A nanobody against a DUF695 domain-containing protein

The surface this nanobody covers is a patch of helices, loops and strands, mixing aromatic and charged side chains, on a DUF695 domain-containing protein from Alphaproteobacteria. All structures and outcomes here are model predictions, untested by experiment.

Target sequence: MFIRFVCDRPVDGLDARAGFFVAAYELRDDPELDQYSAQYLEDLLAWFRENLQLPDRFSGSKHDREKEFTRGLSWFRPEADEAIDKAWELAAFLEMHGYQIELLKTDRPGNILYADDDQLVADPYAETPR

Starting nanobody: QVQLQESGGGLVQPGGSLRLSCAASGRTLSDYGISWFRQAPGKEREFVAVAKRGGGSTFYADSVQGRFTVSRDDAKNTVYLQMNSLKPEDTAVYYCAIVEELGAEYLLRYWGQGTQVTVSS

The predicted pose of the binder on its target:
């Protein structure tokens, strides 16, 4: 089953909760976050930056294609063991700082817009968990 | 808290030029990407241009390619959109937003209030 971690924040333009990186960005931007926690969070985010591929969202130069890439929901593949372990570490850290993080699982993420070995982006079906 | 403020809009004749500014407070803009969007009356907001973080690539919508240029001024914590050869179709409210990319996650945050650009004879 594909895995998505969500926080209690909306996704602009979709009836869905935002992925937990939104909570991570909010916490990173909090001026009251102590230096130790700020460094720990930055190290977690750096791991994802270094270990997940970035989709090439803009090289196709088509309006509809650009909209599709910016509007889909991202999921971890079940085989992405290291990324999932890291995601649990981030989820626990966010919960320690007062965020509510929920795990969603599905075999039906939606119409696939992007996929690599660790992750995919999909335009969700009606029954896809949100 | 990050806050973005657009400025530099106005009324200009077709073929004219304007430079829009996106000034940030609360964080250093060089640490993240900045995207420009625009919205004409009665239409959906559309992508105009993006400058990726850390000296990364710039990308433009086909409708503005070759006419618009994004640049940064790190000393002023400001990103610019230079708009040349303006057309009536460029009339819109222009917005900037922070681009957050982490793996497959792509998110636009901290939208500014917008600045009006009107291209008319």
């Amino acid at each position: 089953m594909f895995i998505r971690f969500v926080c209690d924040r909306p996704v602009d333009g979709l009836d869905a909760r935002a992925g937990f990186f939104v909570a991570a960005y909010e916490l990173r931007d909090d001026p009251e976050l102590d230096q130790y926690s700020a460094q720990y969070l930055e190290d977690l985010l750096a791991w994802f930056r270094e270990n997940l591929q970035l989709p090439d969202r803009f090289s196709g130069s088509k309006h509809d294609r650009e909209k599709e890439f910016t509007r889909g929901l991202s999921w971890f593949r079940p085989e992405a063991d290291e990324a999932i372990d890291k995601a649990w570490e981030l989820a626990a850290f966010l919960e320690m700082h007062g965020y509510q993080i929920e795990l969603l699982k599905t075999d039906r993420p939606g119409n696939i817009l992007y996929a690599d070995d660790d992750q995919l982006v999909a335009d969700p079906y009606a029954e896809t968990p949100r | 808290q990050v806050q973005l403020q657009e400025s530099g809009g106005g009324l200009v004749q077709p073929g004219g030029s304007l430079r829009l500014s996106c000034a940030a407070s609360g964080r250093t803009l060089s640490d993240y990407g900045i995207s420009w969007f625009r919205q004409a009356p009665g239409k959906e907001r559309e992508f105009v241009a993006v400058a990726k973080r850390g000296g990364g690539s710039t990308f433009y919508a086909d409708s503005v390619q070759g006419r618009f240029t994004v640049s940064r001024d790190d000393a002023k914590n400001t990103v610019y959109l230079q708009m040349n050869s303006l057309k009536p179709e460029d009339t819109a409210v222009y917005y900037c937003a922070i681009v957050e990319e982490l793996g497959a996650e792509y998110l636009l945050r901290y939208w500014g209030q917008g600045t009006q650009v009107t291209v008319s004879s």

Numbering is sequential along each chain, with no antibody scheme. Every swap is in the binder, and each candidate is compared with the parent, the best design so far.

The first candidate makes A104E, E105N and R109V in CDR3. Ala104 hydrogen-bonds through its backbone to target Arg57 and Gln119, Glu105 contacts target Phe21 and Ser74, and Arg109 forms a salt bridge with target Asp29. Put simply, this binder is predicted to stick far less tightly. No reliable pose emerges, but crowding at 104 and the lost salt bridge are plausible causes.

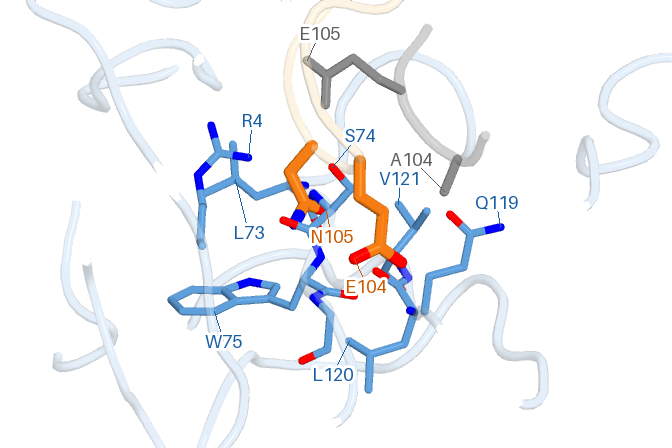
E105N and A104E overlaid on the parent's pose near target Arg4, Ser74 and Gln119, with old side chains gray, new ones orange and target residues blue. Dashes in these pictures mark polar contacts in a single prediction; some don't hold up in repeat predictions, and the text doesn't count them.

Next come R53W, A104G and L108I. Arg53, in CDR2, sits near the like-charged target Arg49, Ala104 rests against target Gln119, and Leu108 has no steady contact. In this variant, the predicted interaction is greatly weakened. Its placement is uncertain, and no single swap can be blamed.

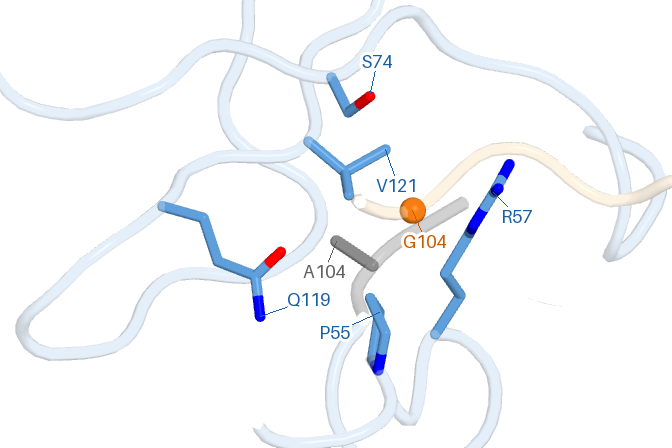
A104G beside target Arg57, Ser74 and Gln119.

F59V, E100Y and L102E alter CDR2 and CDR3. Phe59 lies on target Phe58, Glu100 pairs with target Arg28, and Leu102 nestles among target Phe21, Tyr25, Phe48 and Arg49. Predicted binding hardly moves, and the parent stays. Val59 still reaches Phe58, Tyr100 meets target Val22, and Glu102 gives up Phe48 but bonds to Tyr25 and Arg49. New polar contacts may offset the lost ones.

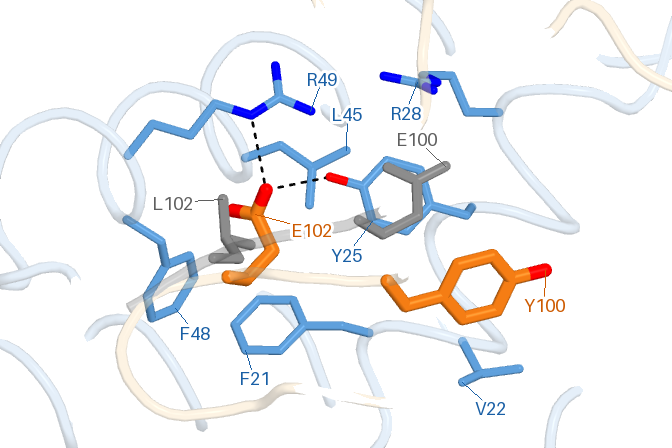
L102E and E100Y among target Phe21, Val22, Tyr25, Arg28 and Arg49.

R53A, A104M and Y110A replace the arginine near target Arg49, the alanine against target Gln119, and a tyrosine hydrogen-bonded to target Asp29. This mutant should bind much less avidly than the parent. The model cannot place it confidently. Methionine may be too long for 104, and alanine cannot make the tyrosine's bond.

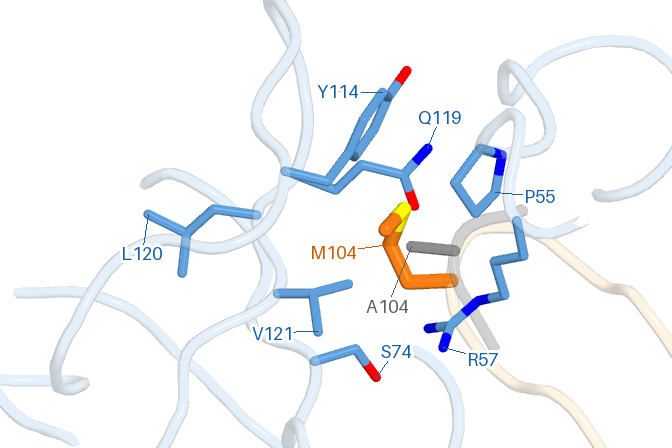
A104M near target Arg57, Ser74 and Gln119.

Another candidate combines V50G, R53K, L102Y and A104I. Val50 touches target Phe58, Arg53 neighbors target Arg49, Leu102 fills the aromatic pocket, and Ala104 meets target Gln119. These swaps make predicted binding far weaker. No pose is dependable, though added bulk at 102 and 104 could keep CDR3 from seating.

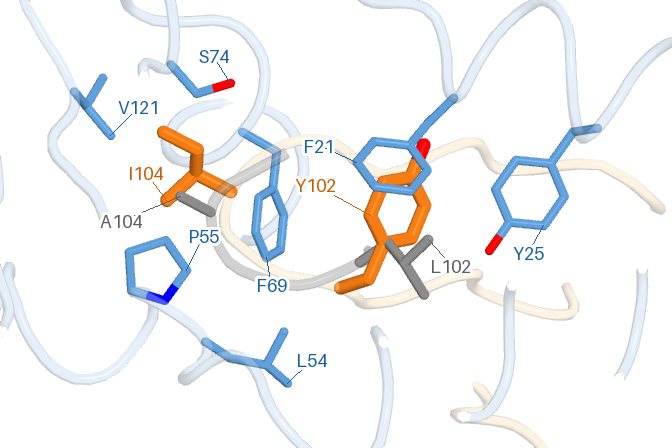
A104I and L102Y with target Phe21, Tyr25 and Ser74.

F59H, A104M and Y106F change two aromatics resting on target Phe58, along with the alanine at target Gln119. Predicted binding under these swaps is severely impaired, with no settled pose. Methionine at 104 again accompanies a large loss, although it is never tried alone.

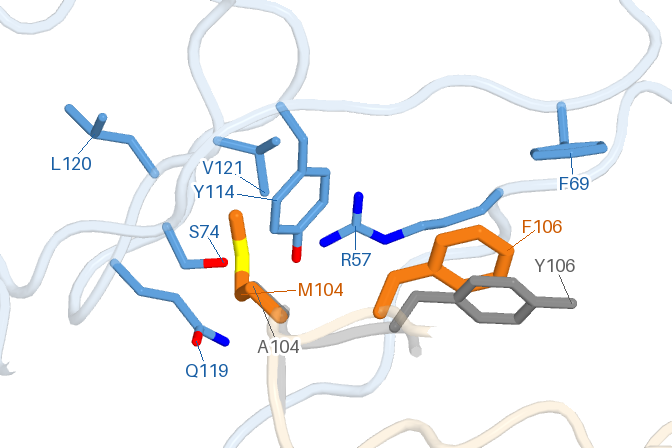
A104M and Y106F near target Arg57, Phe69 and Gln119.

Now take D31N, L102I and L107D. Asp31, in CDR1, has no steady partner, Leu102 occupies the pocket, and Leu107 lies on target Val22 and Tyr25. Put simply, this binder is expected to stick more tightly, and it becomes the parent. Ile102 keeps the pocket contacts and adds target Leu45, Asp107 keeps both of its neighbors, and binder Glu101 reaches target Leu54. Isoleucine's branching may suit the pocket, but the swaps share the credit.

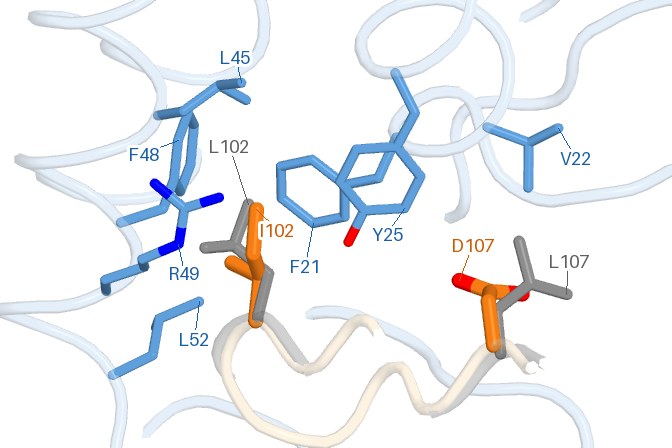
L102I and L107D with target Phe21, Val22, Tyr25, Leu45 and Phe48.

The next candidate carries Y32L, F59R, E100F and G103F. Tyr32 grazes target Arg28, Glu100 pairs with that arginine, Phe59 covers target Phe58, and Gly103 skims the target loop around Leu54. Here the modelled interaction is greatly weakened, leaving no trustworthy pose. A ring at 103 may not fit where glycine passes so close.

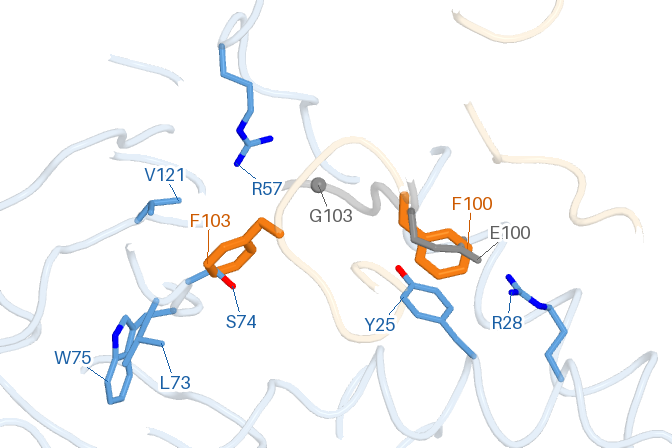
G103F and E100F overlaid on the parent's pose near target Tyr25, Arg28 and Ser74.

E100K, Y106W, R109W and Y110P all fall in CDR3. Glu100 pairs with target Arg28, Tyr106 lies against target Arg57, Phe58 and Thr70, and Arg109 and Tyr110 hold target Asp29. The set sharply impairs predicted binding. The pose is unresolved, but lysine would face a like charge, and neither replacement at 109 or 110 can reproduce the original bond to Asp29.

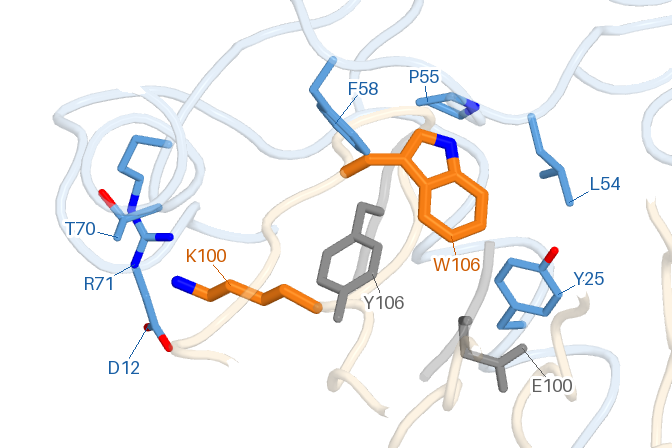
Y106W and E100K with target Tyr25, Phe58 and Thr70.

Consider I34M, A104G and E105D. Ile34 has no steady contact, Ala104 bonds to target Arg57 and Gln119, and Glu105 reaches target Arg4, Phe21 and Ser74. This mutant should bind more avidly than the parent, and replaces it. Gly104 keeps only the backbone bond to Gln119, and Asp105 only the contact with Phe21. Those losses do not explain the gain, though two like-charge approaches also disappear. Since A104G is tolerated here, its earlier loss probably involved R53W or L108I.

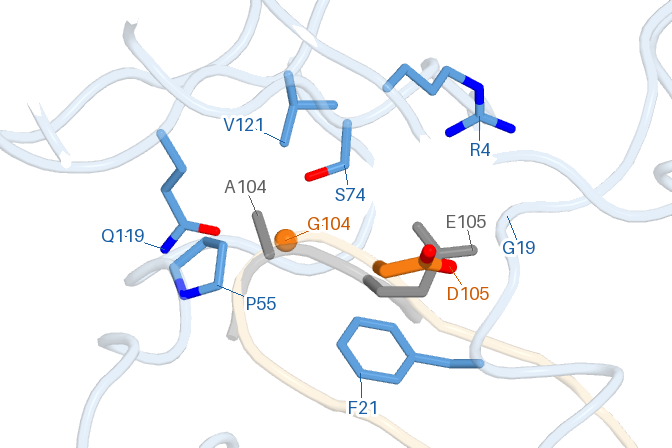
A104G and E105D near target Arg4, Phe21, Ser74 and Gln119.

R53P, E101D and D105Y replace residues resting on target Arg49, Leu54 and Phe21, respectively. They make computed binding much weaker, with no clear pose. Proline may distort CDR2, or tyrosine may crowd 105.

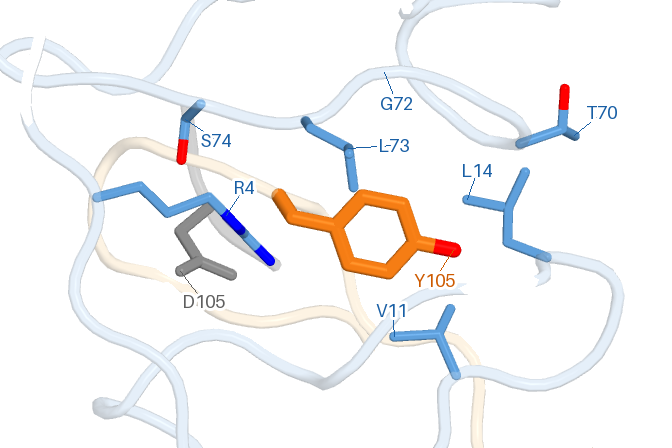
D105Y near target Arg4, Leu73 and Ser74.

F59Y, I102G and Y106L follow. Phe59 and Tyr106 flank target Phe58, while Ile102 fills the pocket. Expected binding under these swaps is heavily impaired. No placement is convincing, and glycine would presumably leave the pocket empty.

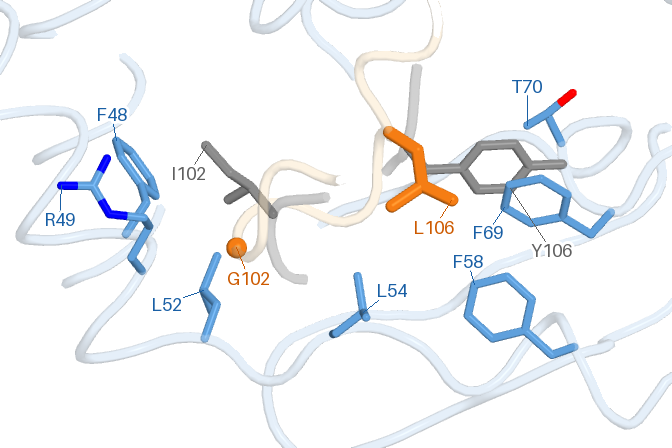
I102G and Y106L with target Phe48, Arg49, Phe58 and Phe69.

Then come R53Y, I102V, G104H and L108Q. Arg53 leans on target Arg49, Ile102 sits in the pocket, Gly104 bonds to target Gln119, and Leu108 brushes target Phe69. Put simply, this binder should stick far less tightly. Its pose is uncertain, but histidine fits the pattern of large residues faring poorly at 104.

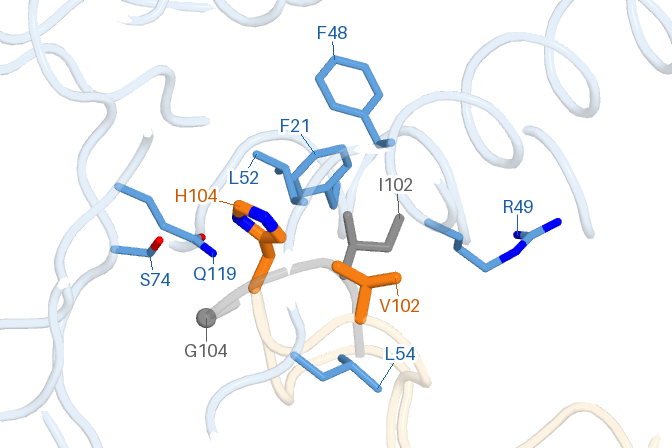
G104H and I102V overlaid on the parent's pose near target Phe21, Phe48 and Gln119.

R27Y, V50I, G104Q and R109Y replace two arginines paired with target Asp29, the valine on target Phe58, and the glycine at target Gln119. In this variant, the predicted interaction is much weakened and no pose holds. Lost salt bridges and bulk at 104 could both contribute.

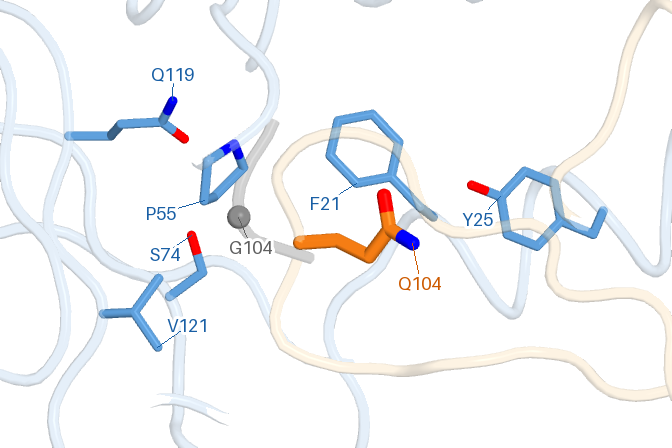
G104Q overlaid on the parent's pose near target Ser74, Gln119 and Val121.

Another candidate makes L29I, K52S, G54N and L108V. Binder Leu29 and Gly54 lack steady contacts, Lys52 hydrogen-bonds to the backbone of target Pro55 and Arg57, and Leu108 brushes target Phe69. The combination improves predicted binding and becomes the parent. Ser52 merely grazes target Phe58, Val108 still brushes Phe69, and the other two make no steady contact. Gly104, however, gains a backbone bond to target Ser74, so the benefit may come indirectly from how the loops settle.

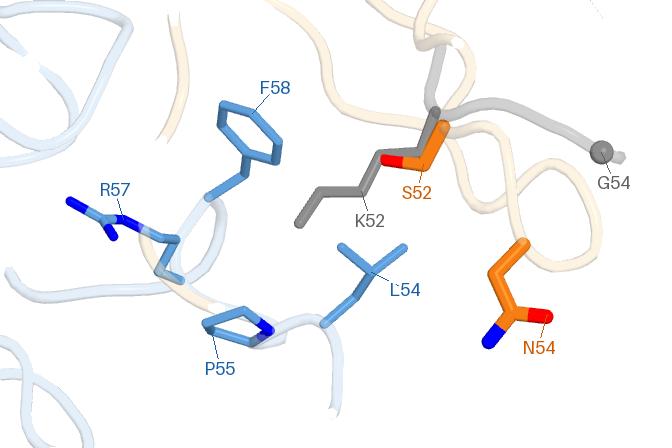
K52S and G54N beside target Leu54, Pro55, Arg57 and Phe58.

Y32A, I102L and Y110H change the tyrosine grazing target Arg28, the pocket isoleucine, and the tyrosine bonded to target Arg28 and Asp29. This mutant should bind far less avidly than the parent. The pose shifts: Leu102 stays in the pocket, but Ala32 loses contact, His110 only skims Asp29, and the binder's Arg27 salt bridge and Gly104 bond to Gln119 vanish. Because leucine served at 102 earlier, the lost tyrosines are likelier causes.

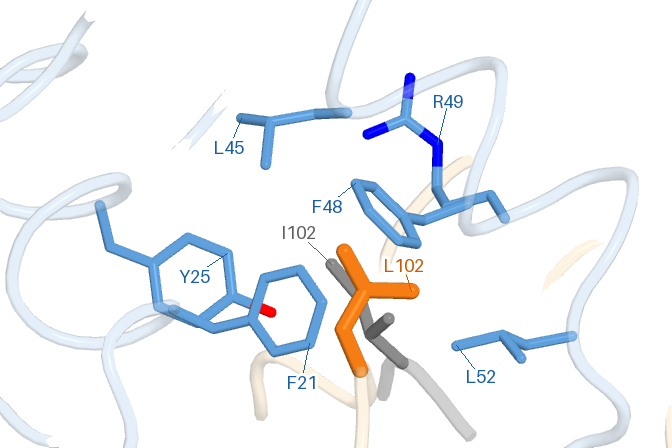
I102L among target Phe21, Tyr25, Leu45, Phe48 and Arg49.

The best design carries L29I, D31N, I34M, K52S, G54N, L102I, A104G, E105D, L107D and L108V. It has a confidently modelled interface and is predicted to bind far better than the start.

Final nanobody: QVQLQESGGGLVQPGGSLRLSCAASGRTISNYGMSWFRQAPGKEREFVAVASRNGGSTFYADSVQGRFTVSRDDAKNTVYLQMNSLKPEDTAVYYCAIVEEIGGDYDVRYWGQGTQVTVSS

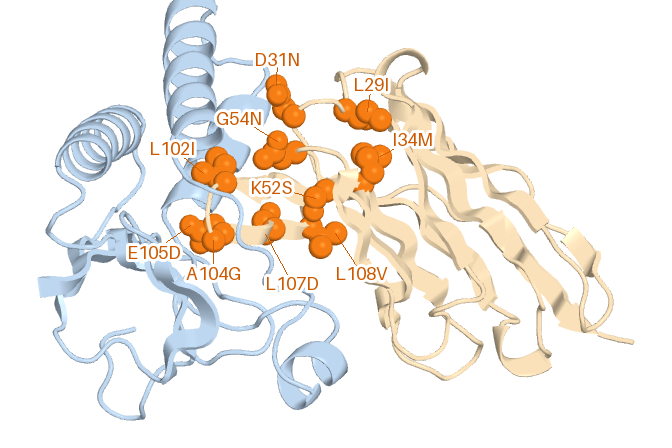
The final complex, with the target pale blue, the binder pale orange and side chains that differ from the start as orange spheres.

Against this target, the predictions favor a medium hydrophobic side chain at binder position 102, such as isoleucine, in the pocket of target Phe21, Tyr25, Phe48 and Arg49. They favor glycine at 103 and a tiny residue at 104, whose backbone can reach target Ser74 and Gln119, with aspartate accepted at 105 and 107. Binder Phe59 and Tyr106 cover target Phe58, while Arg27, Glu100, Arg109 and Tyr110 supply charges and hydrogen bonds for target Arg28 and Asp29.

Although every swap came in company, the predictions argue against bulk at 103 or 104, emptying the pocket, and stripping the partners of Asp29. They also counsel keeping binder Arg53 and Tyr106, since every candidate that replaces either fares much worse.